User: The target is an HPr domain-containing protein from unclassified Candidatus Omnitrophota, possibly just one domain of it: MVEKKLVIKNKSGLHARPAAIFVQIANKYDCEITVRKGNQKVNGKSIMGIMMLAAEMGSKIVIVAEGDDAVQAVQELESLLLSDNLENFDGKKEKKI

The starting design is an 88-residue minibinder: SGGPLNEPQWRRLAAEVMEKADGGMLPDPEPHRRQVAEWLAMVERVVRAPSLPGELRAFIRGRAADAEEVIRDLDREIAAQRRRRAAQ

Predicted structure:
Amino acid sequence: MVEKKLVIKNKSGLHARPAAIFVQIANKYDCEITVRKGNQKVNGKSIMGIMMLAAEMGSKIVIVAEGDDAVQAVQELESLLLSDNLENFDGKKEKKI
Amino acid sequence: SGGPLNEPQWRRLAAEVMEKADGGMLPDPEPHRRQVAEWLAMVERVVRAPSLPGELRAFIRGRAADAEEVIRDLDREIAAQRRRRAAQ
């Protein structure tokens, strides 16, 4: 079991496009992946679960992975969450509310 | 049912929303789009429930907006794939 605590640095947090990319990465691995924010715990391989987490930039989360490829999975997911630049997601997320 | 939900009804549907949120990504974008759209339909019914507390309504509305954006991205992916096949 691999457990990693981190703070989201991605400007959009885990919404929409970043959430989809997170889930795509998570689904490349066989290990079980769980993401926790406070008392909320979701399946890291589910786009609906990640959207329910509603993690914003600056949120403290914990990635828990269990299985043979858990270290690699956590490393790649961490890289995504600490990145400021995600390809193809809209940096103009505040296009008038 | 299509009408407004009372409190026991929206609590039950919200529990189903949480349960279905565990569903993993399907590999093909068209079935995955349907999966997200079906989930979104449940979310939208919860958010419209008259007795839903305001803070929870705001939170759930945010999830609906996120899902709408994901569906739009999937629709673009599907359209791009169809265009490539038709052009090649």

Where do they meet?

Reply: The site centres on a target helix bearing Ile47, Met48, Gly49, Met51 and Met52, bordered by loop residues including His15, Lys45 and Ser46. The binder covers it with three helices and a loop. All structures and binding effects here are predicted from computer-generated interfaces, not measured.

User: Where does Met25Val stand relative to the starting design?

Reply: Behind it in predicted binding, so the start remains the running best. The binder's loop residue Met25 lies against target Val23, Gln24 and Asn27 and shares a backbone hydrogen bond with Lys45. The variant has no reliable pose, but valine may be too short to span that patch.

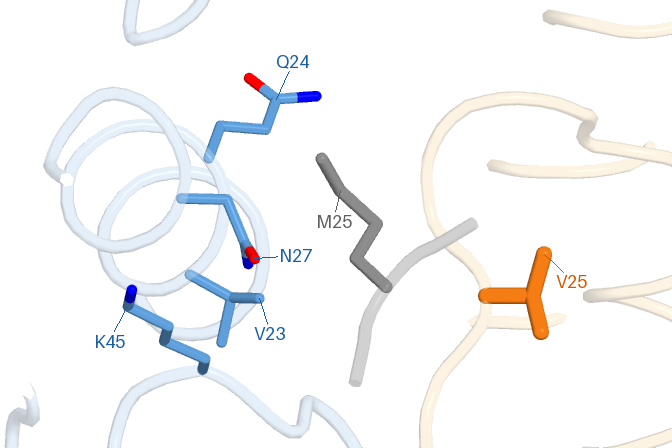
Met25Val, with the old side chain gray, the new one orange, and target Val23, Gln24, Asn27 and Lys45 blue. Throughout, dashed lines are the polar contacts of just the one model drawn; the text goes by what most predictions agree on, which may be fewer bonds.

User: Will the target be bound less tightly after Trp39Val/Phe59Val?

Reply: Yes, far less tightly, the predictions say. Trp39 in binder helix 2 covers target Met48, Met51 and Met52, while Phe59 in helix 3 meets Met52 and Ala54. The variant's placement is uncertain. Two valines probably leave this greasy surface underfilled, though neither change is assessed alone.

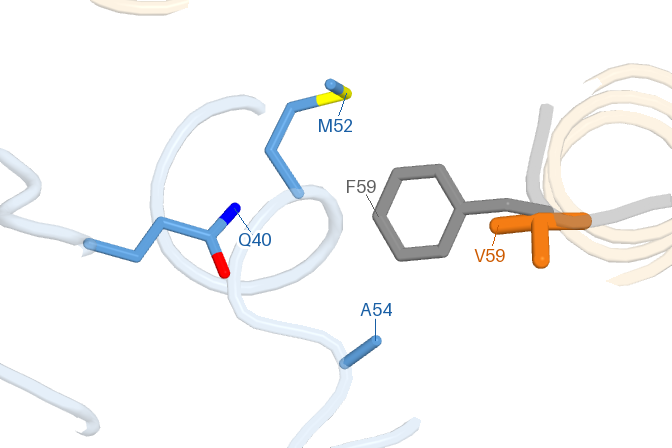
Phe59Val, overlaid on the earlier pose, with target Gln40, Met52 and Ala54.

User: Would Ala21Tyr make binding worse or better?

Reply: Far worse, as modelled. Ala21 in binder helix 1 nestles against target Met48, and its backbone hydrogen-bonds to Ser46 and Gly49. No dependable pose emerges with tyrosine, whose ring probably cannot fit where the chains approach so closely.

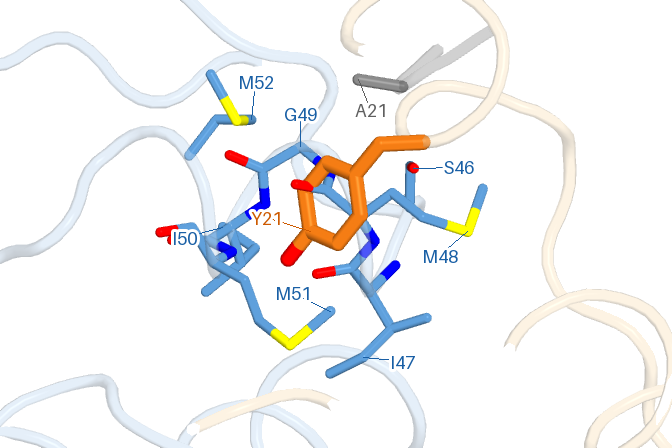
Ala21Tyr, overlaid on the earlier pose, with target Ser46 through Met52.

User: Does the binder do better with Ala21Met?

Reply: No, predicted binding is far worse, and the pose is unresolved. Methionine is flexible, but it may still be too large for alanine's place beside target Ser46, Met48 and Gly49.

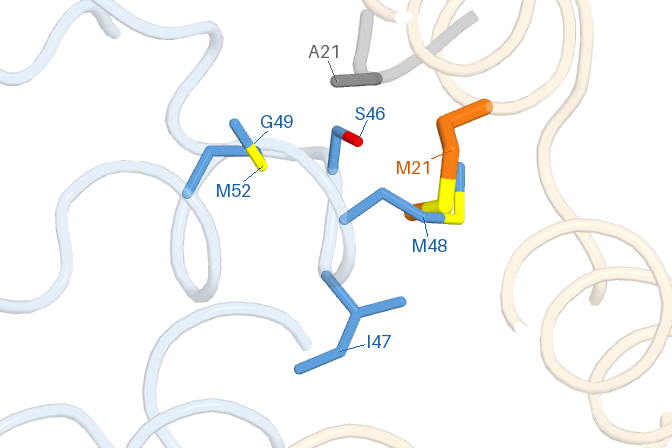
Ala21Met, overlaid on the earlier pose, with target Ser46, Met48 and Gly49.

User: Would Arg63Phe be worth keeping?

Reply: No, expected binding declines sharply. Arg63 in binder helix 3 hydrogen-bonds to the backbone of target Met51 and rests against Met52 and Ala54. The variant cannot be placed reliably, but phenylalanine's inability to donate that bond is a plausible cause.

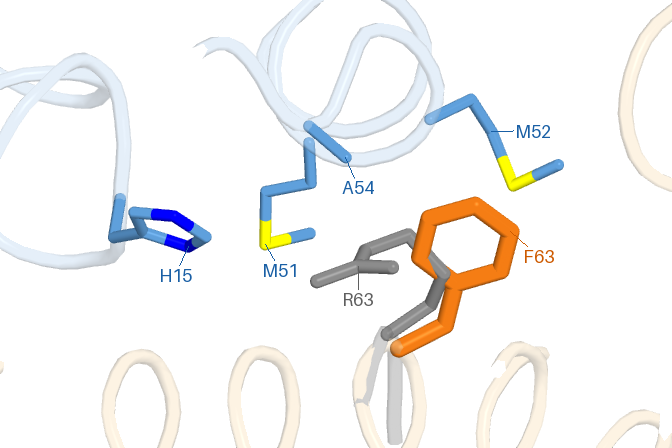
Arg63Phe, overlaid on the earlier pose, with target Met51, Met52 and Ala54.

User: Where does Gly24Pro stand against the running best?

Reply: Ahead in predicted binding, making it the new running best. In the binder's loop, glycine only grazes target Lys45 and Ser46, and proline brushes those and Asn43. Such light contacts explain little, but proline may stiffen the loop in a useful shape.

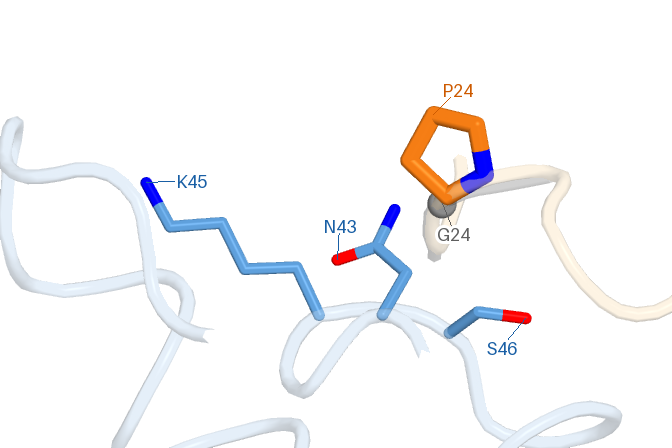
Gly24Pro with target Asn43, Lys45 and Ser46.

User: Will the target be held less tightly after Asp22Pro/Arg63Ser?

Reply: Yes, far less tightly by prediction, with no trustworthy pose. The backbone of Asp22, in binder helix 1, hydrogen-bonds to target Asn43, and proline may distort it. Serine is probably too short to replace Arg63 against target Met51 and Met52. Either change, or both, could be responsible.

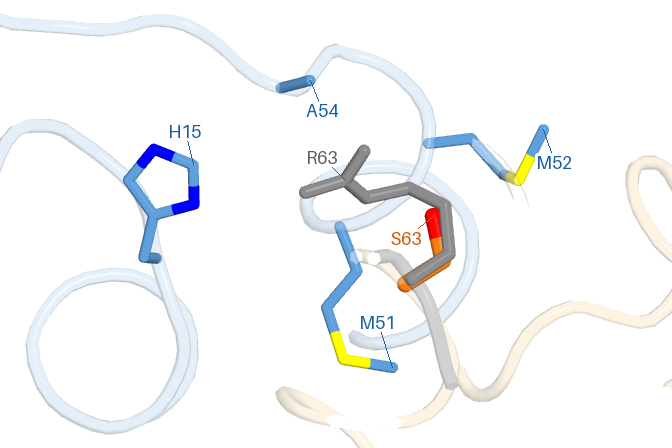
Arg63Ser, overlaid on the earlier pose, with target Met51, Met52 and Ala54.

User: Would Asp22Gln/Val36Ile make the binder worse or better?

Reply: Better, as computed, and both changes join Pro24 in the running best. Gln22 keeps the bond to target Asn43 and adds another to that residue's backbone. In binder helix 2, Val36 only skims target Ile47 and Met48, whereas the larger isoleucine settles against Ile47. Binder Met25 loses contact with target Gln24. The gain cannot be assigned to either change alone.

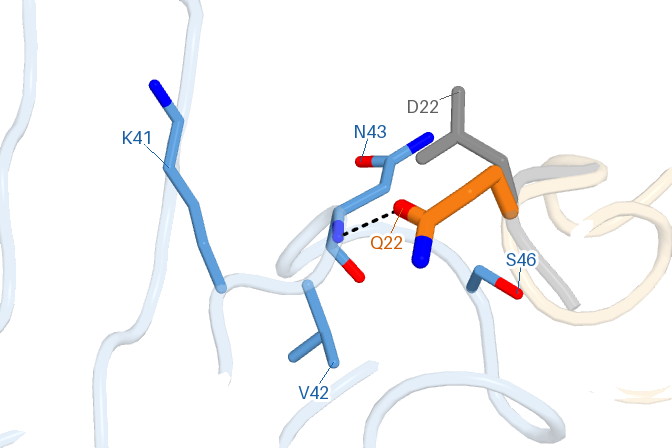
Asp22Gln with target Lys41, Val42, Asn43 and Ser46.

User: Does it bind better with Gly23Glu?

Reply: Yes, it is predicted to, and Glu23 is carried forward. This binder loop position makes the same backbone hydrogen bond to target Ser46 before and after, so contacts do not explain the gain. Replacing glycine may steady the loop.

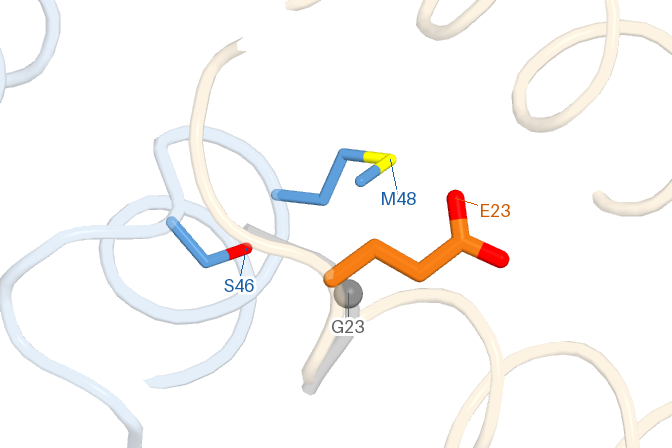
Gly23Glu with target Ser46 and Met48.

User: If Pro24Leu were adopted, would it be worth keeping?

Reply: No, modelled binding falls steeply. In the running best, Pro24 now rests against target Lys45, while the leucine variant has no clear pose. With both glycine and leucine ranking below proline, the ring's hold on the backbone may be what matters.

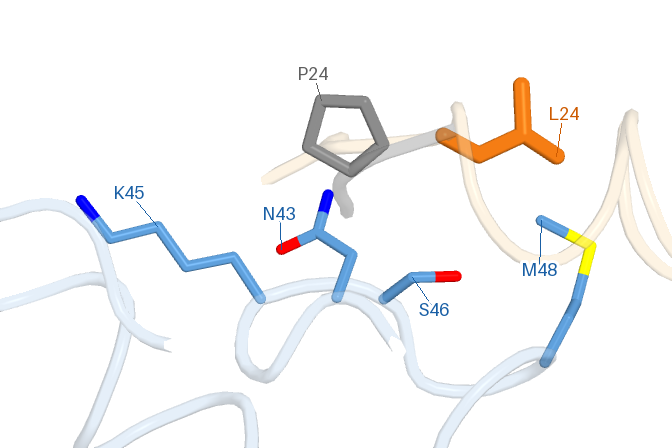
Pro24Leu, overlaid on the earlier pose, with target Asn43, Lys45 and Ser46.

User: Where does Ile60Tyr rank against the running best?

Reply: Ahead in the predictions, so it takes over. Ile60 in binder helix 3 has no consistent target contact, and tyrosine just reaches target Met52. Elsewhere, binder Val17, Met18 and Ile36 gain packing against target Met52, Gln40 and Met48, respectively. The benefit may be indirect, through how the helices settle.

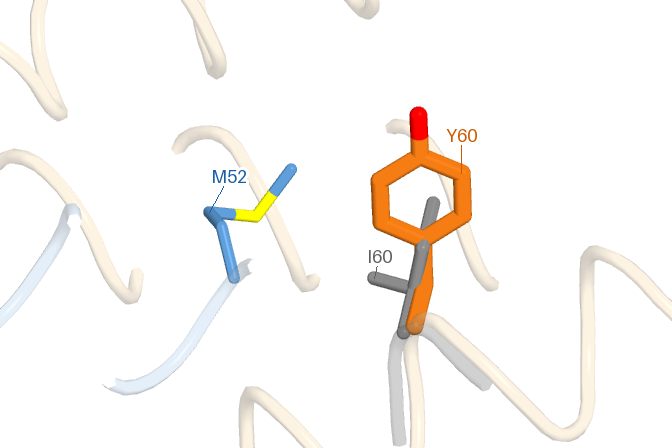
Ile60Tyr with target Met52.

User: Will binding be looser after Ala15Glu?

Reply: No, it is expected to be about equally tight, and Ala15 stays. Neither residue at this position in binder helix 1 keeps contact with the target, which probably explains the tolerance.

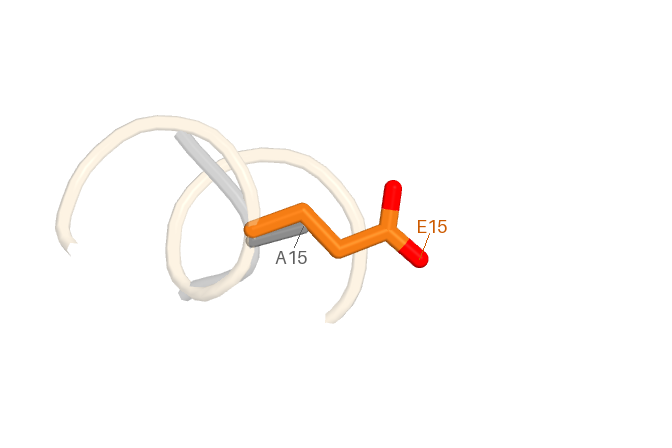
Ala15Glu, with no target residue near enough to draw.

User: Would Ala21Tyr make the current running best worse or better?

Reply: Far worse in predicted binding, as before. Tyrosine only grazes target Ser46, Met48 and Gly49, and both of alanine's backbone hydrogen bonds vanish. Binder Pro24 and Ala67 gain contacts, but Ile36 loses target Met48 and Val70 loses target Ile47. The ring seems to shift the binder out of position.

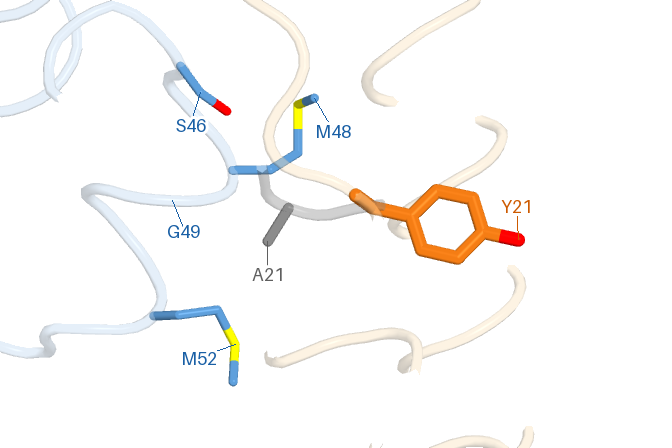
Ala21Tyr with target Ser46, Met48, Gly49 and Met52.

User: Does Asp73Val improve binding?

Reply: No, computed binding is about the same, so Asp73 stays. This residue in binder helix 3 forms a salt bridge with target Arg17, which valine hardly reaches. The bridge may add little, as is common when water competes for the charges.

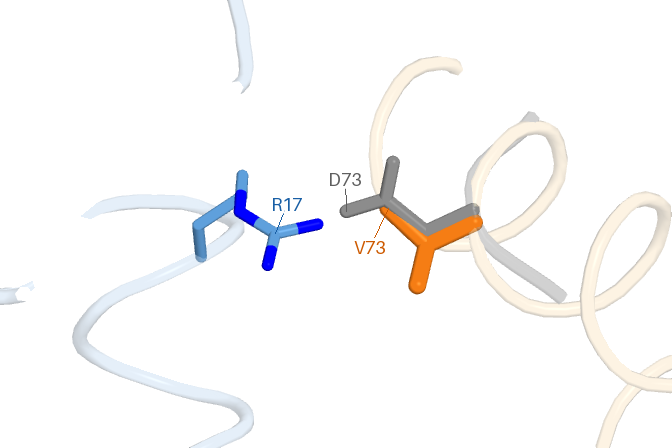
Asp73Val with target Arg17.

User: Would Ala21Leu be worth adopting?

Reply: No, predicted binding declines. Leucine keeps the bond to target Ser46 and presses against Met48, Gly49 and Met52, but loses the backbone bond to Gly49. Binder Pro24, Met25 and Ala67 gain contacts, while Val17 and Met18 lose some packing and Gln22 loses its extra hydrogen bond. Added bulk apparently costs more than it returns.

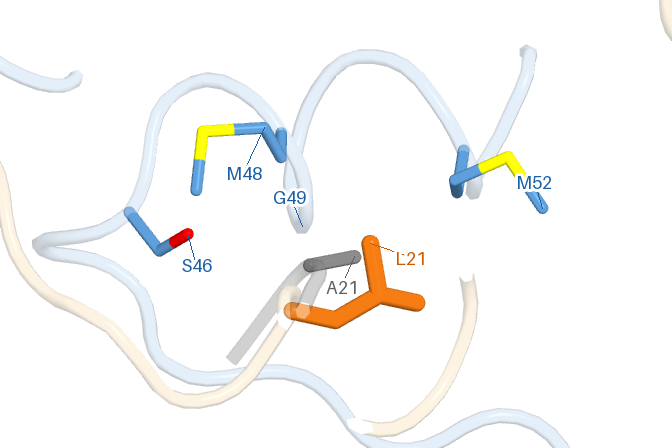
Ala21Leu with target Ser46, Met48, Gly49 and Met52.

User: Where does Ile36Leu stand relative to the running best?

Reply: About level, as modelled, so Ile36 stays. Isoleucine contacts target Ile47 and Met48, whereas leucine keeps only Met48, and the bridge from binder Asp73 to target Arg17 disappears. Neither lost contact seems decisive.

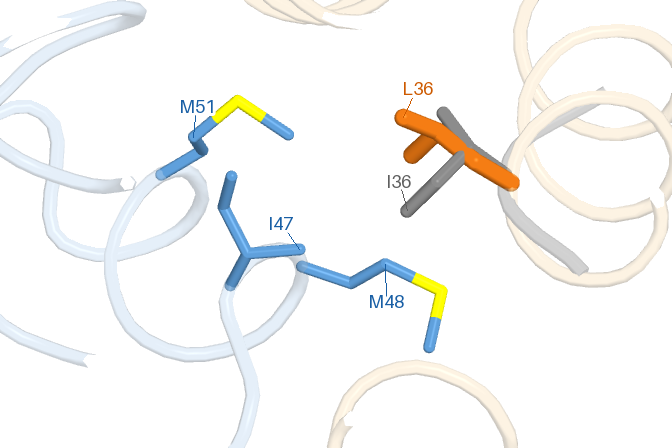
Ile36Leu with target Ile47, Met48 and Met51.

User: Which design ranks highest overall?

Reply: The one carrying Asp22Gln/Gly23Glu/Gly24Pro/Val36Ile/Ile60Tyr. It is predicted to bind far better than the start, with a confidently modelled interface.

Its sequence is: SGGPLNEPQWRRLAAEVMEKAQEPMLPDPEPHRRQIAEWLAMVERVVRAPSLPGELRAFYRGRAADAEEVIRDLDREIAAQRRRRAAQ

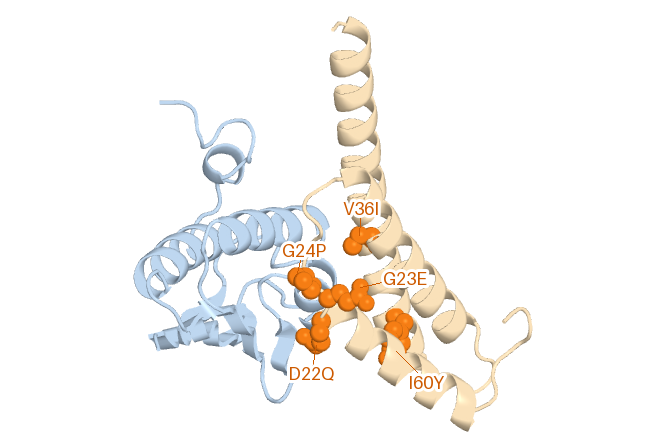
The whole final complex, with the target pale blue, the binder pale orange, and side chains that differ from the start as orange spheres.

User: What does this target want from a binder?

Reply: The predictions favor broad hydrophobic cover over target Met48, Met51 and Met52, supplied by the binder's aromatic pair Trp39 and Phe59, with isoleucine or leucine at position 36. They also favor binder Arg63, which can both pack and hydrogen-bond to the target's backbone.

Along target Asn43 to Gly49, they favor a close approach with backbone hydrogen bonds. In the binder, that means a small alanine at 21, glutamate over glycine at 23, a rigid proline at 24 and a long methionine at 25. Gln22 is favored together with Ile36, and Tyr60 appears to help indirectly. Binder positions 15 and 73 tolerate the changes tried.

The predictions argue against enlarging Ala21, shrinking both aromatics together, shortening Met25, or giving up Pro24 or Arg63.